Student: What is the target, and where does the binder sit on it?

Tutor: It is small ribosomal subunit protein bS6 from Chloroflexota, possibly just one domain of it. The site is a group of strands and the loops beside them. Nothing here is measured: structures and binding effects alike are computational predictions.

Student: The target sequence is: MKRSYEITVVFKLDANEEAMKESFEQIKGFIEADGQGTVTKIDTTHWGRRRLAYEIEGQREAYYVIYYADVESGAIDELERELRLSPQVLRHLVVRADE

The starting design, a 92-residue minibinder, is: MEEELKEEAIEVVQRFFDELLEEYGITGKIVAVSPKRIENGYVFEVLVDVEHDGEIELALLRVVYDEDTDLFRLFGESIPDLGDVERTYRPR

How do they meet?

Tutor: The binder's first three strands lie against the target, with a backbone hydrogen bond between binder V31 and target A53. Each variant is compared with the parent, the best design so far.

Student: What about K29R with E45S? Binder K29 rests on target Y54, while E45 hydrogen-bonds to target H46 and lies against H46 and W47.

Tutor: Predicted binding is reduced, and the complex has no reliable pose. Serine may be too short to replace glutamate, but the pair doesn't separate the two effects.

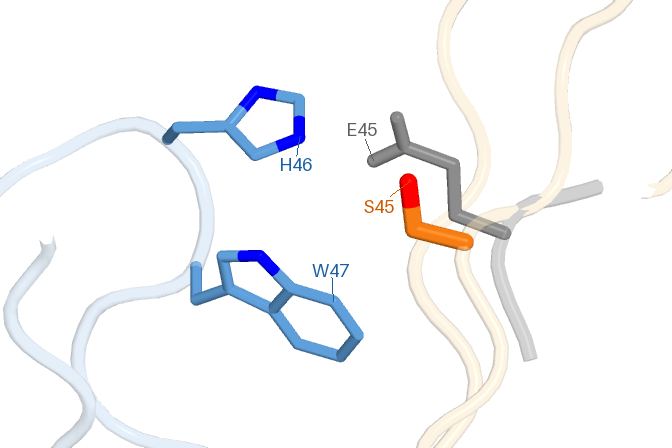
Binder E45S near target H46 and W47, with the old side chain gray, the new one orange and target residues blue. Throughout, dashed lines are the polar contacts of just the one model drawn; some don't hold up in repeat predictions, and the text doesn't count them.

Student: And K29Y with I30M? K29 contacts target Y54, and I30 only grazes target A53 and Y54.

Tutor: This variant is less likely to bind, by the model. Its placement is uncertain, so no new contacts explain why.

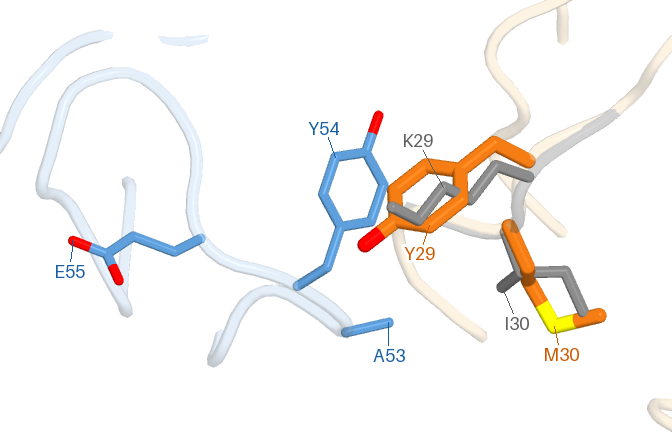
K29Y and I30M, laid onto the parent's pose, near target A53, Y54 and E55.

Student: What do V31L and L47F do? V31 touches target Y54 besides bonding to A53, and binder L47 sits against target W47 and Y64.

Tutor: The variant is predicted to bind more tightly and becomes the parent. L31 keeps the backbone bond and now reaches target L52 and I56 as well as Y54. F47 adds target T8, though binder E45 stops packing against W47. The larger hydrophobic side chains probably fill the interface better, but neither can be credited alone.

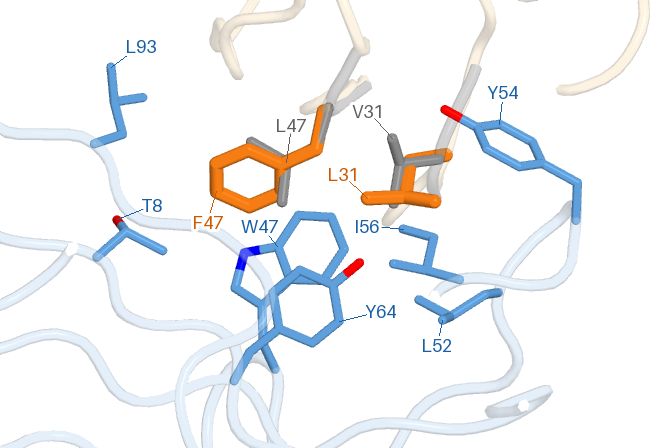
V31L and L47F among target T8, W47, L52, Y54, I56 and Y64.

Student: How about E45Y with F47M? E45 hydrogen-bonds to target H46, and F47 meets target T8, W47 and Y64.

Tutor: Predicted binding is sharply reduced, with no dependable pose. Methionine lacks the flat ring that may suit these aromatic neighbours, and tyrosine replaces a compact carboxylate with a bulky ring. Either could matter.

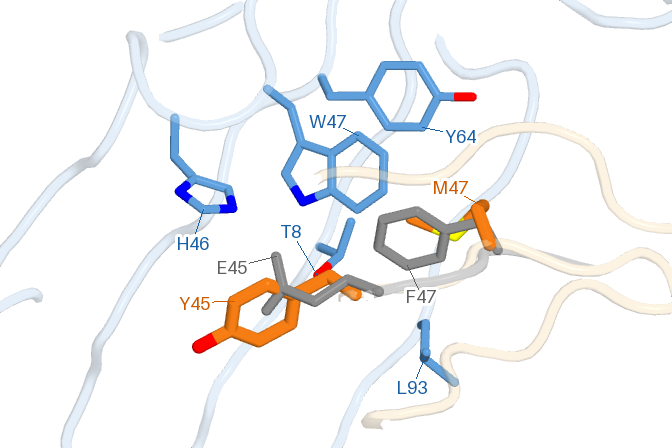
E45Y and F47M near target T8, H46, W47, Y64 and L93.

Student: What of K29R with A32G? K29 lies on target Y54, and A32 on target W47.

Tutor: Predicted binding is improved, so both mutations carry forward. R29 stays on Y54, while G32 only brushes target W47 and Y64. Binder E45 gains a hydrogen bond to W47, and binder R62 forms a salt bridge with target E6. Removing the methyl group may let the surfaces settle together, although arginine could also contribute. Its earlier pairing with E45S evidently says little about arginine alone.

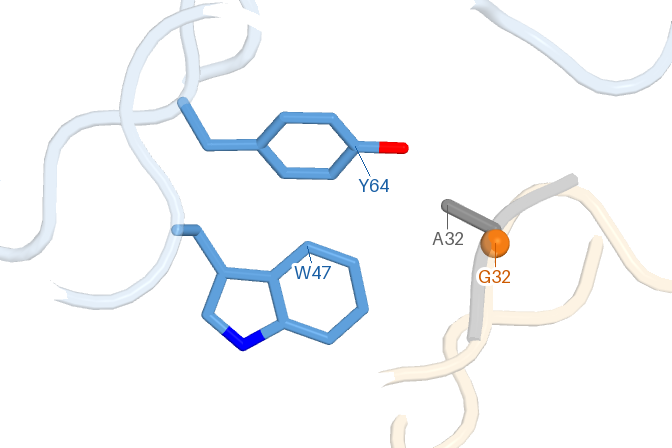
A32G beside target W47 and Y64.

Student: And S34R with F47L? S34 touches target W47 and hydrogen-bonds to R50. In this parent, F47 contacts target T8, W47, Y64 and L93.

Tutor: The model finds this much less likely to bind and cannot place it with confidence. Arginine could be repelled by target R50, and leucine may leave the ring's space underfilled.

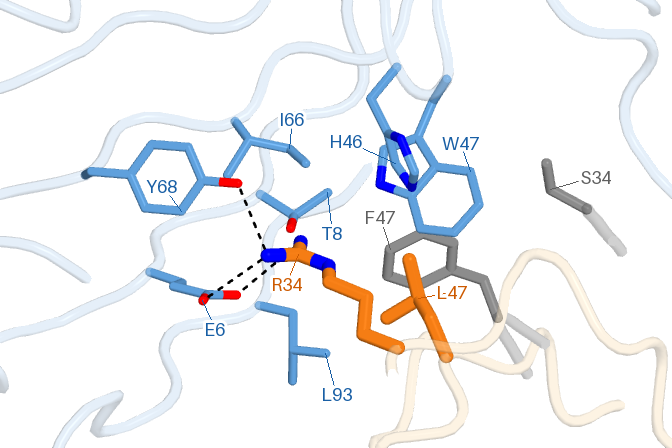
S34R and F47L near target E6, T8, H46, W47 and L93.

Student: Suppose F47L comes with V43I, where the valine has no lasting contact with the target?

Tutor: That variant is predicted to bind far more weakly, and no reliable pose emerges. Since V43I is a small change without a contact to lose, suspicion falls on removing the phenylalanine ring.

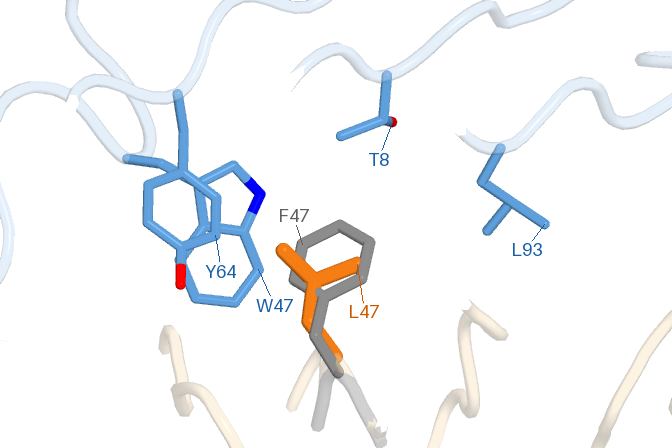
F47L among target T8, W47, Y64 and L93.

Student: What about R29V with I30M? R29 leans on target Y54, and I30 skims target A53 and Y54.

Tutor: Predicted binding is reduced. V29 still touches Y54, and M30 just brushes A53. Binder E45 loses its hydrogen bond to target H46, while binder S34 gains one. Short, branched valine may cover the tyrosine less well, but I30M could share the blame.

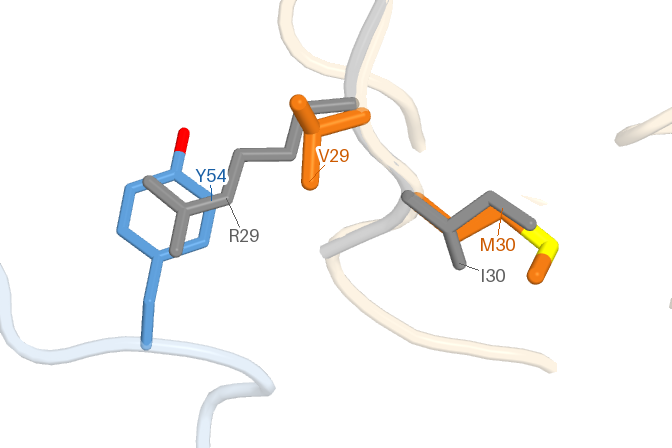
R29V and I30M beside target Y54.

Student: And E45S with F47L? E45 now hydrogen-bonds to target H46 and W47 and rests against W47, which F47 also touches.

Tutor: Binding becomes much less likely, by the model, and the pose is uncertain. Shrinking both side chains plausibly strips away polar and nonpolar support around the tryptophan.

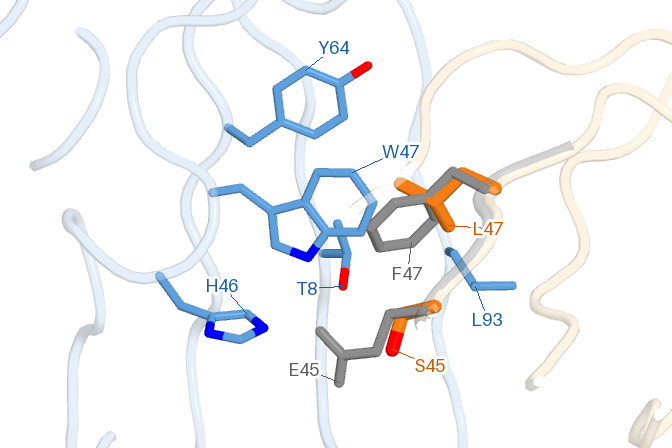
E45S and F47L near target T8, H46, W47, Y64 and L93.

Student: What happens with R29F and L31F? Both current residues touch target Y54, and L31 also meets target L52 and I56 and bonds to the A53 backbone.

Tutor: Predicted binding is greatly reduced, and no convincing pose remains. Two rigid rings may crowd this loop, so extra hydrophobic bulk is not automatically useful.

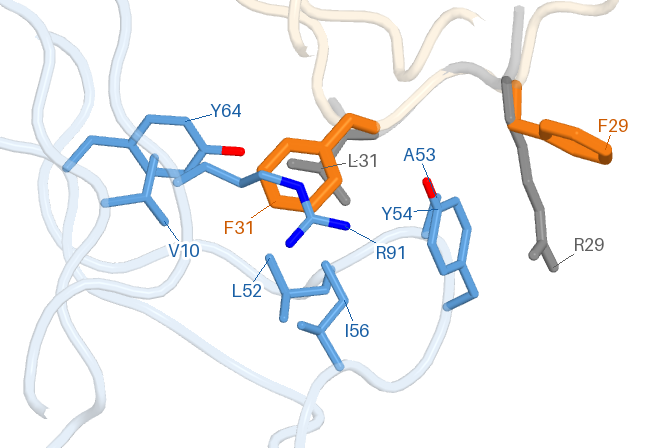
R29F and L31F near target L52, A53, Y54, I56 and R91.

Student: How do V33I and S34L fare? V33 grazes target W47 and R50, while S34 contacts W47 and hydrogen-bonds to R50.

Tutor: This variant is more likely to bind, by the model, and takes over as parent. L34 gives up the hydrogen bond and lies against target H46 and W47, whereas I33 only skims W47. Covering those rings with a nonpolar side chain may be worth more than the polar bond, though the mutations aren't separated.

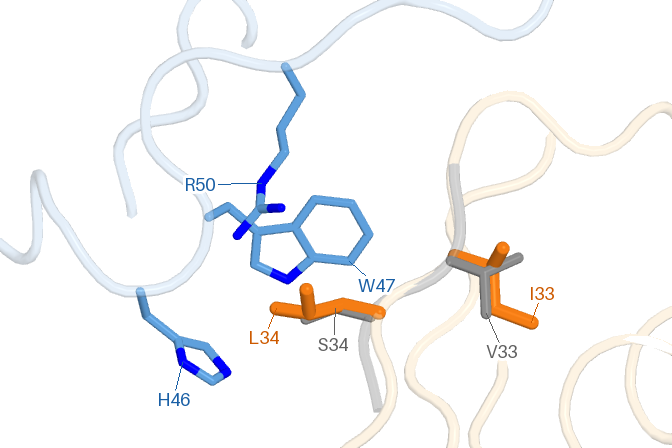
V33I and S34L near target H46, W47 and R50.

Student: What about R37K with S78K? Neither residue keeps steady contact with the target.

Tutor: Predicted binding is essentially unchanged, so the parent stays. K37 remains uninvolved. K78 forms a salt bridge with target E80, hydrogen-bonds to the V94 backbone and touches V95, while binder F47 loses target L93. That loss, or the cost of taking lysine out of water, may offset the gains.

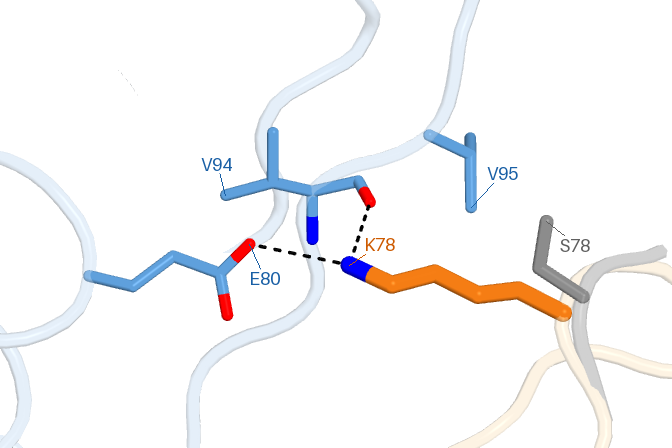
S78K near target E80, V94 and V95.

Student: And D68S with F75K, also without steady contacts?

Tutor: The variant is about as likely to bind as the parent, by the model, and isn't kept. Neither new residue engages the target. Binder D84 comes near the like-charged target E99, with no evident cost.

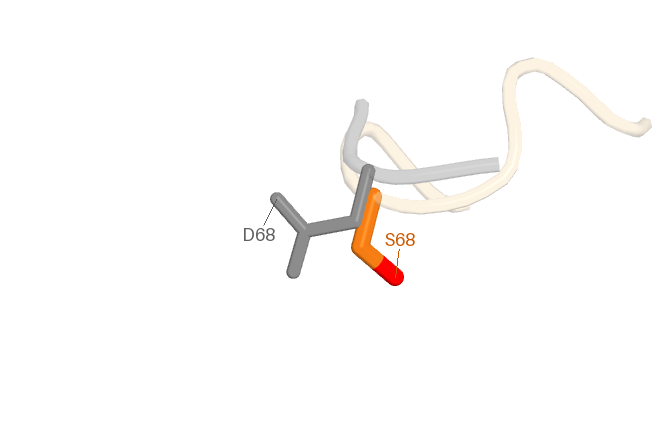
D68S, with no target residue close enough to be drawn.

Student: What follows from R29V with L34I? R29 sits on target Y54, and L34 on target H46 and W47.

Tutor: It is predicted to bind much more weakly. Both replacements keep the same partners, so the contacts don't explain the drop. Valine and isoleucine branch next to the backbone and may fit those rings less closely. Both variants carrying R29V have lost ground, though each has a second mutation.

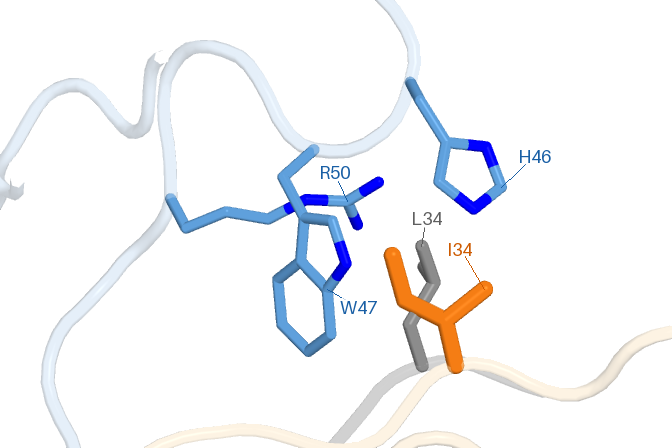
L34I near target H46, W47 and R50.

Student: How about L60Y with E77K? L60 brushes target L93, and E77 rests on target V95.

Tutor: Predicted binding stays about level, and the parent stands. Y60 still only grazes L93. K77 keeps V95 and adds a hydrogen bond to the target's R96 backbone. Binder E45 gains packing against H46 but loses its hydrogen bond to W47, so these changes may cancel.

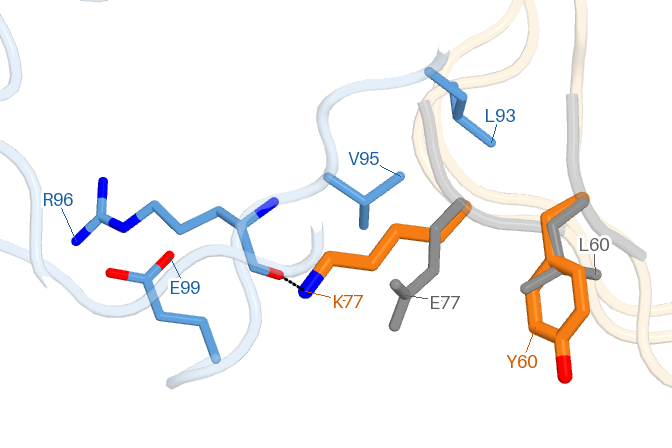
L60Y and E77K near target L93, V95, R96 and E99.

Student: And Q14E with R29K? Q14, in the binder's first helix, has no stable contact, while R29 touches target Y54.

Tutor: Predicted binding is little changed, and neither is adopted. E14 makes no steady contact, and K29 still lies on Y54. Either long, basic side chain seems to serve, which suggests that A32G drove the earlier gain.

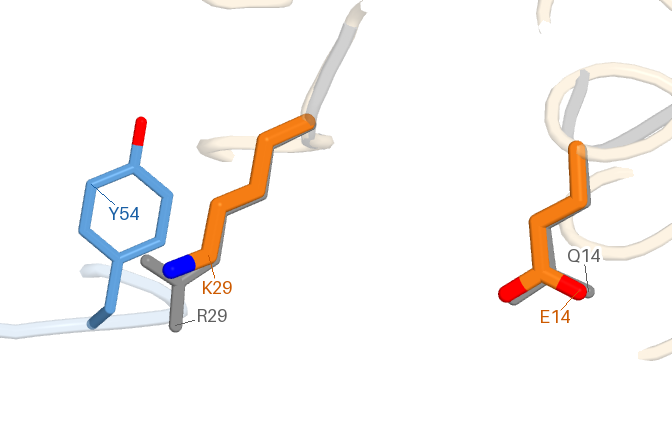
Q14E and R29K, with target Y54.

Student: What about L31Y with F47L? L31 nestles against target L52, Y54 and I56, and F47 against target T8, W47, Y64 and L93.

Tutor: This is far less likely to bind, by the model, with no trustworthy pose. Tyrosine may be too bulky or polar for its spot, but F47L accompanies large losses elsewhere and might account for this one.

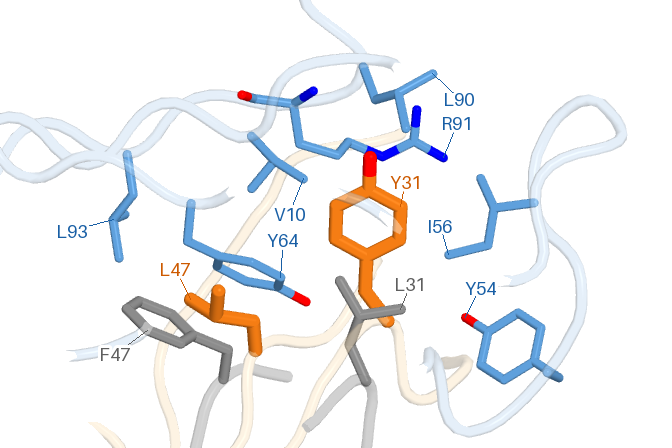
L31Y and F47L near target V10, Y54, I56, Y64, R91 and L93.

Student: And E45R with F47H? E45 hydrogen-bonds to target H46 and W47, and F47 fills the neighbouring patch from T8 to L93.

Tutor: Predicted binding is strongly reduced. R45 finds a salt bridge with target E6, but both hydrogen bonds go. H47 keeps target W47 and Y64 while losing T8 and L93. A smaller, polar ring seems a poor substitute for phenylalanine, and the new charge pair doesn't compensate.

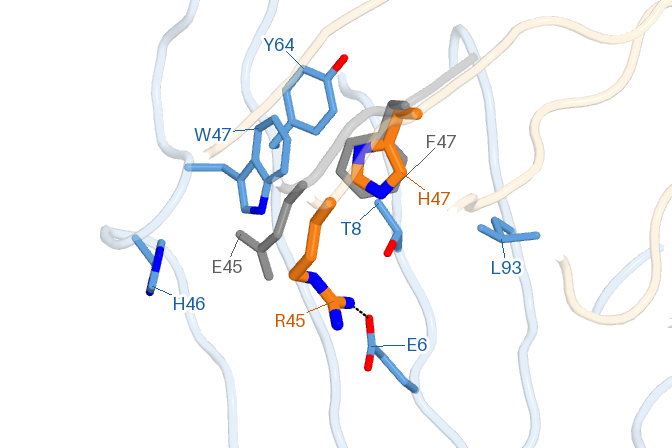
E45R and F47H near target E6, T8, H46, W47, Y64 and L93.

Student: What do D49E and L60M do? D49 lies against target Y54 and R91, hydrogen-bonding to the former and forming a salt bridge with the latter. L60 skims target L93.

Tutor: The variant is predicted to bind far more weakly. E49 retains those interactions and M60 still skims L93, but binder L58 loses its contact with R91. Glutamate's extra carbon may shift the arginine, although the contacts hardly explain so large a drop.

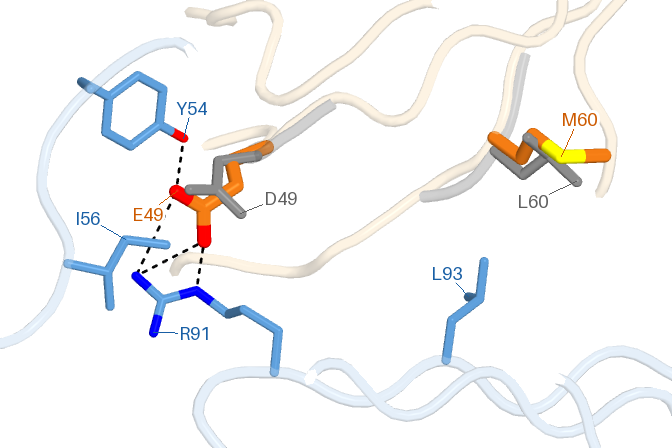
D49E and L60M near target Y54, I56, R91 and L93.

Student: Which design comes out best overall?

Tutor: The one carrying K29R, V31L, A32G, V33I, S34L and L47F. Its predicted binding is greatly improved over the start, and its interface is modelled with confidence.

Its sequence is: MEEELKEEAIEVVQRFFDELLEEYGITGRILGILPKRIENGYVFEVFVDVEHDGEIELALLRVVYDEDTDLFRLFGESIPDLGDVERTYRPR

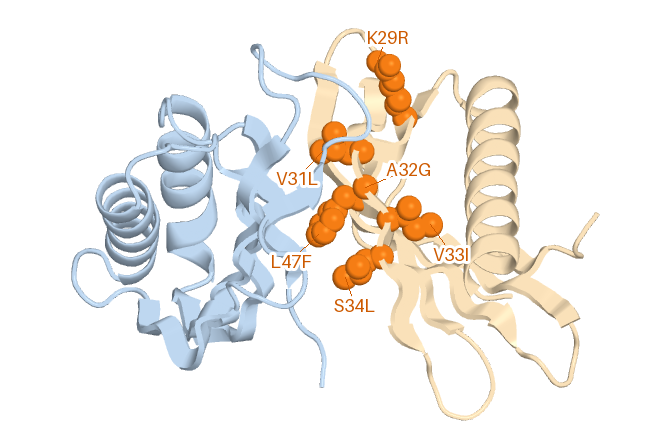
The final complex, with the target pale blue, the binder pale orange and side chains that differ from the start as orange spheres.

Student: So what does this target want from a binder?

Tutor: The predictions favor close coverage of two areas. Around target W47, they favor phenylalanine at binder position 47, reaching T8, Y64 and L93, with leucine at 34 against H46 and W47. Glutamate at 45 supplies hydrogen bonds to those two rings, and glycine at 32 appears to leave them room.

Around target Y54, they favor leucine at binder position 31, with its backbone bonded to A53, and arginine or lysine at 29. Aspartate at 49 links Y54 and R91. Alongside, binder L58 covers target R91, H92 and L93, and binder E77 touches target V95.

They disfavor replacing F47 with leucine, methionine or histidine, giving up E45, putting rings at 29 or 31, and using valine at 29. Even the modest swaps L34I and D49E appear in variants with much weaker predicted binding, while extra polar contacts from 77 or 78 bring no clear gain. Because the mutations come in pairs, these preferences are inferences, best supported for the phenylalanine at 47.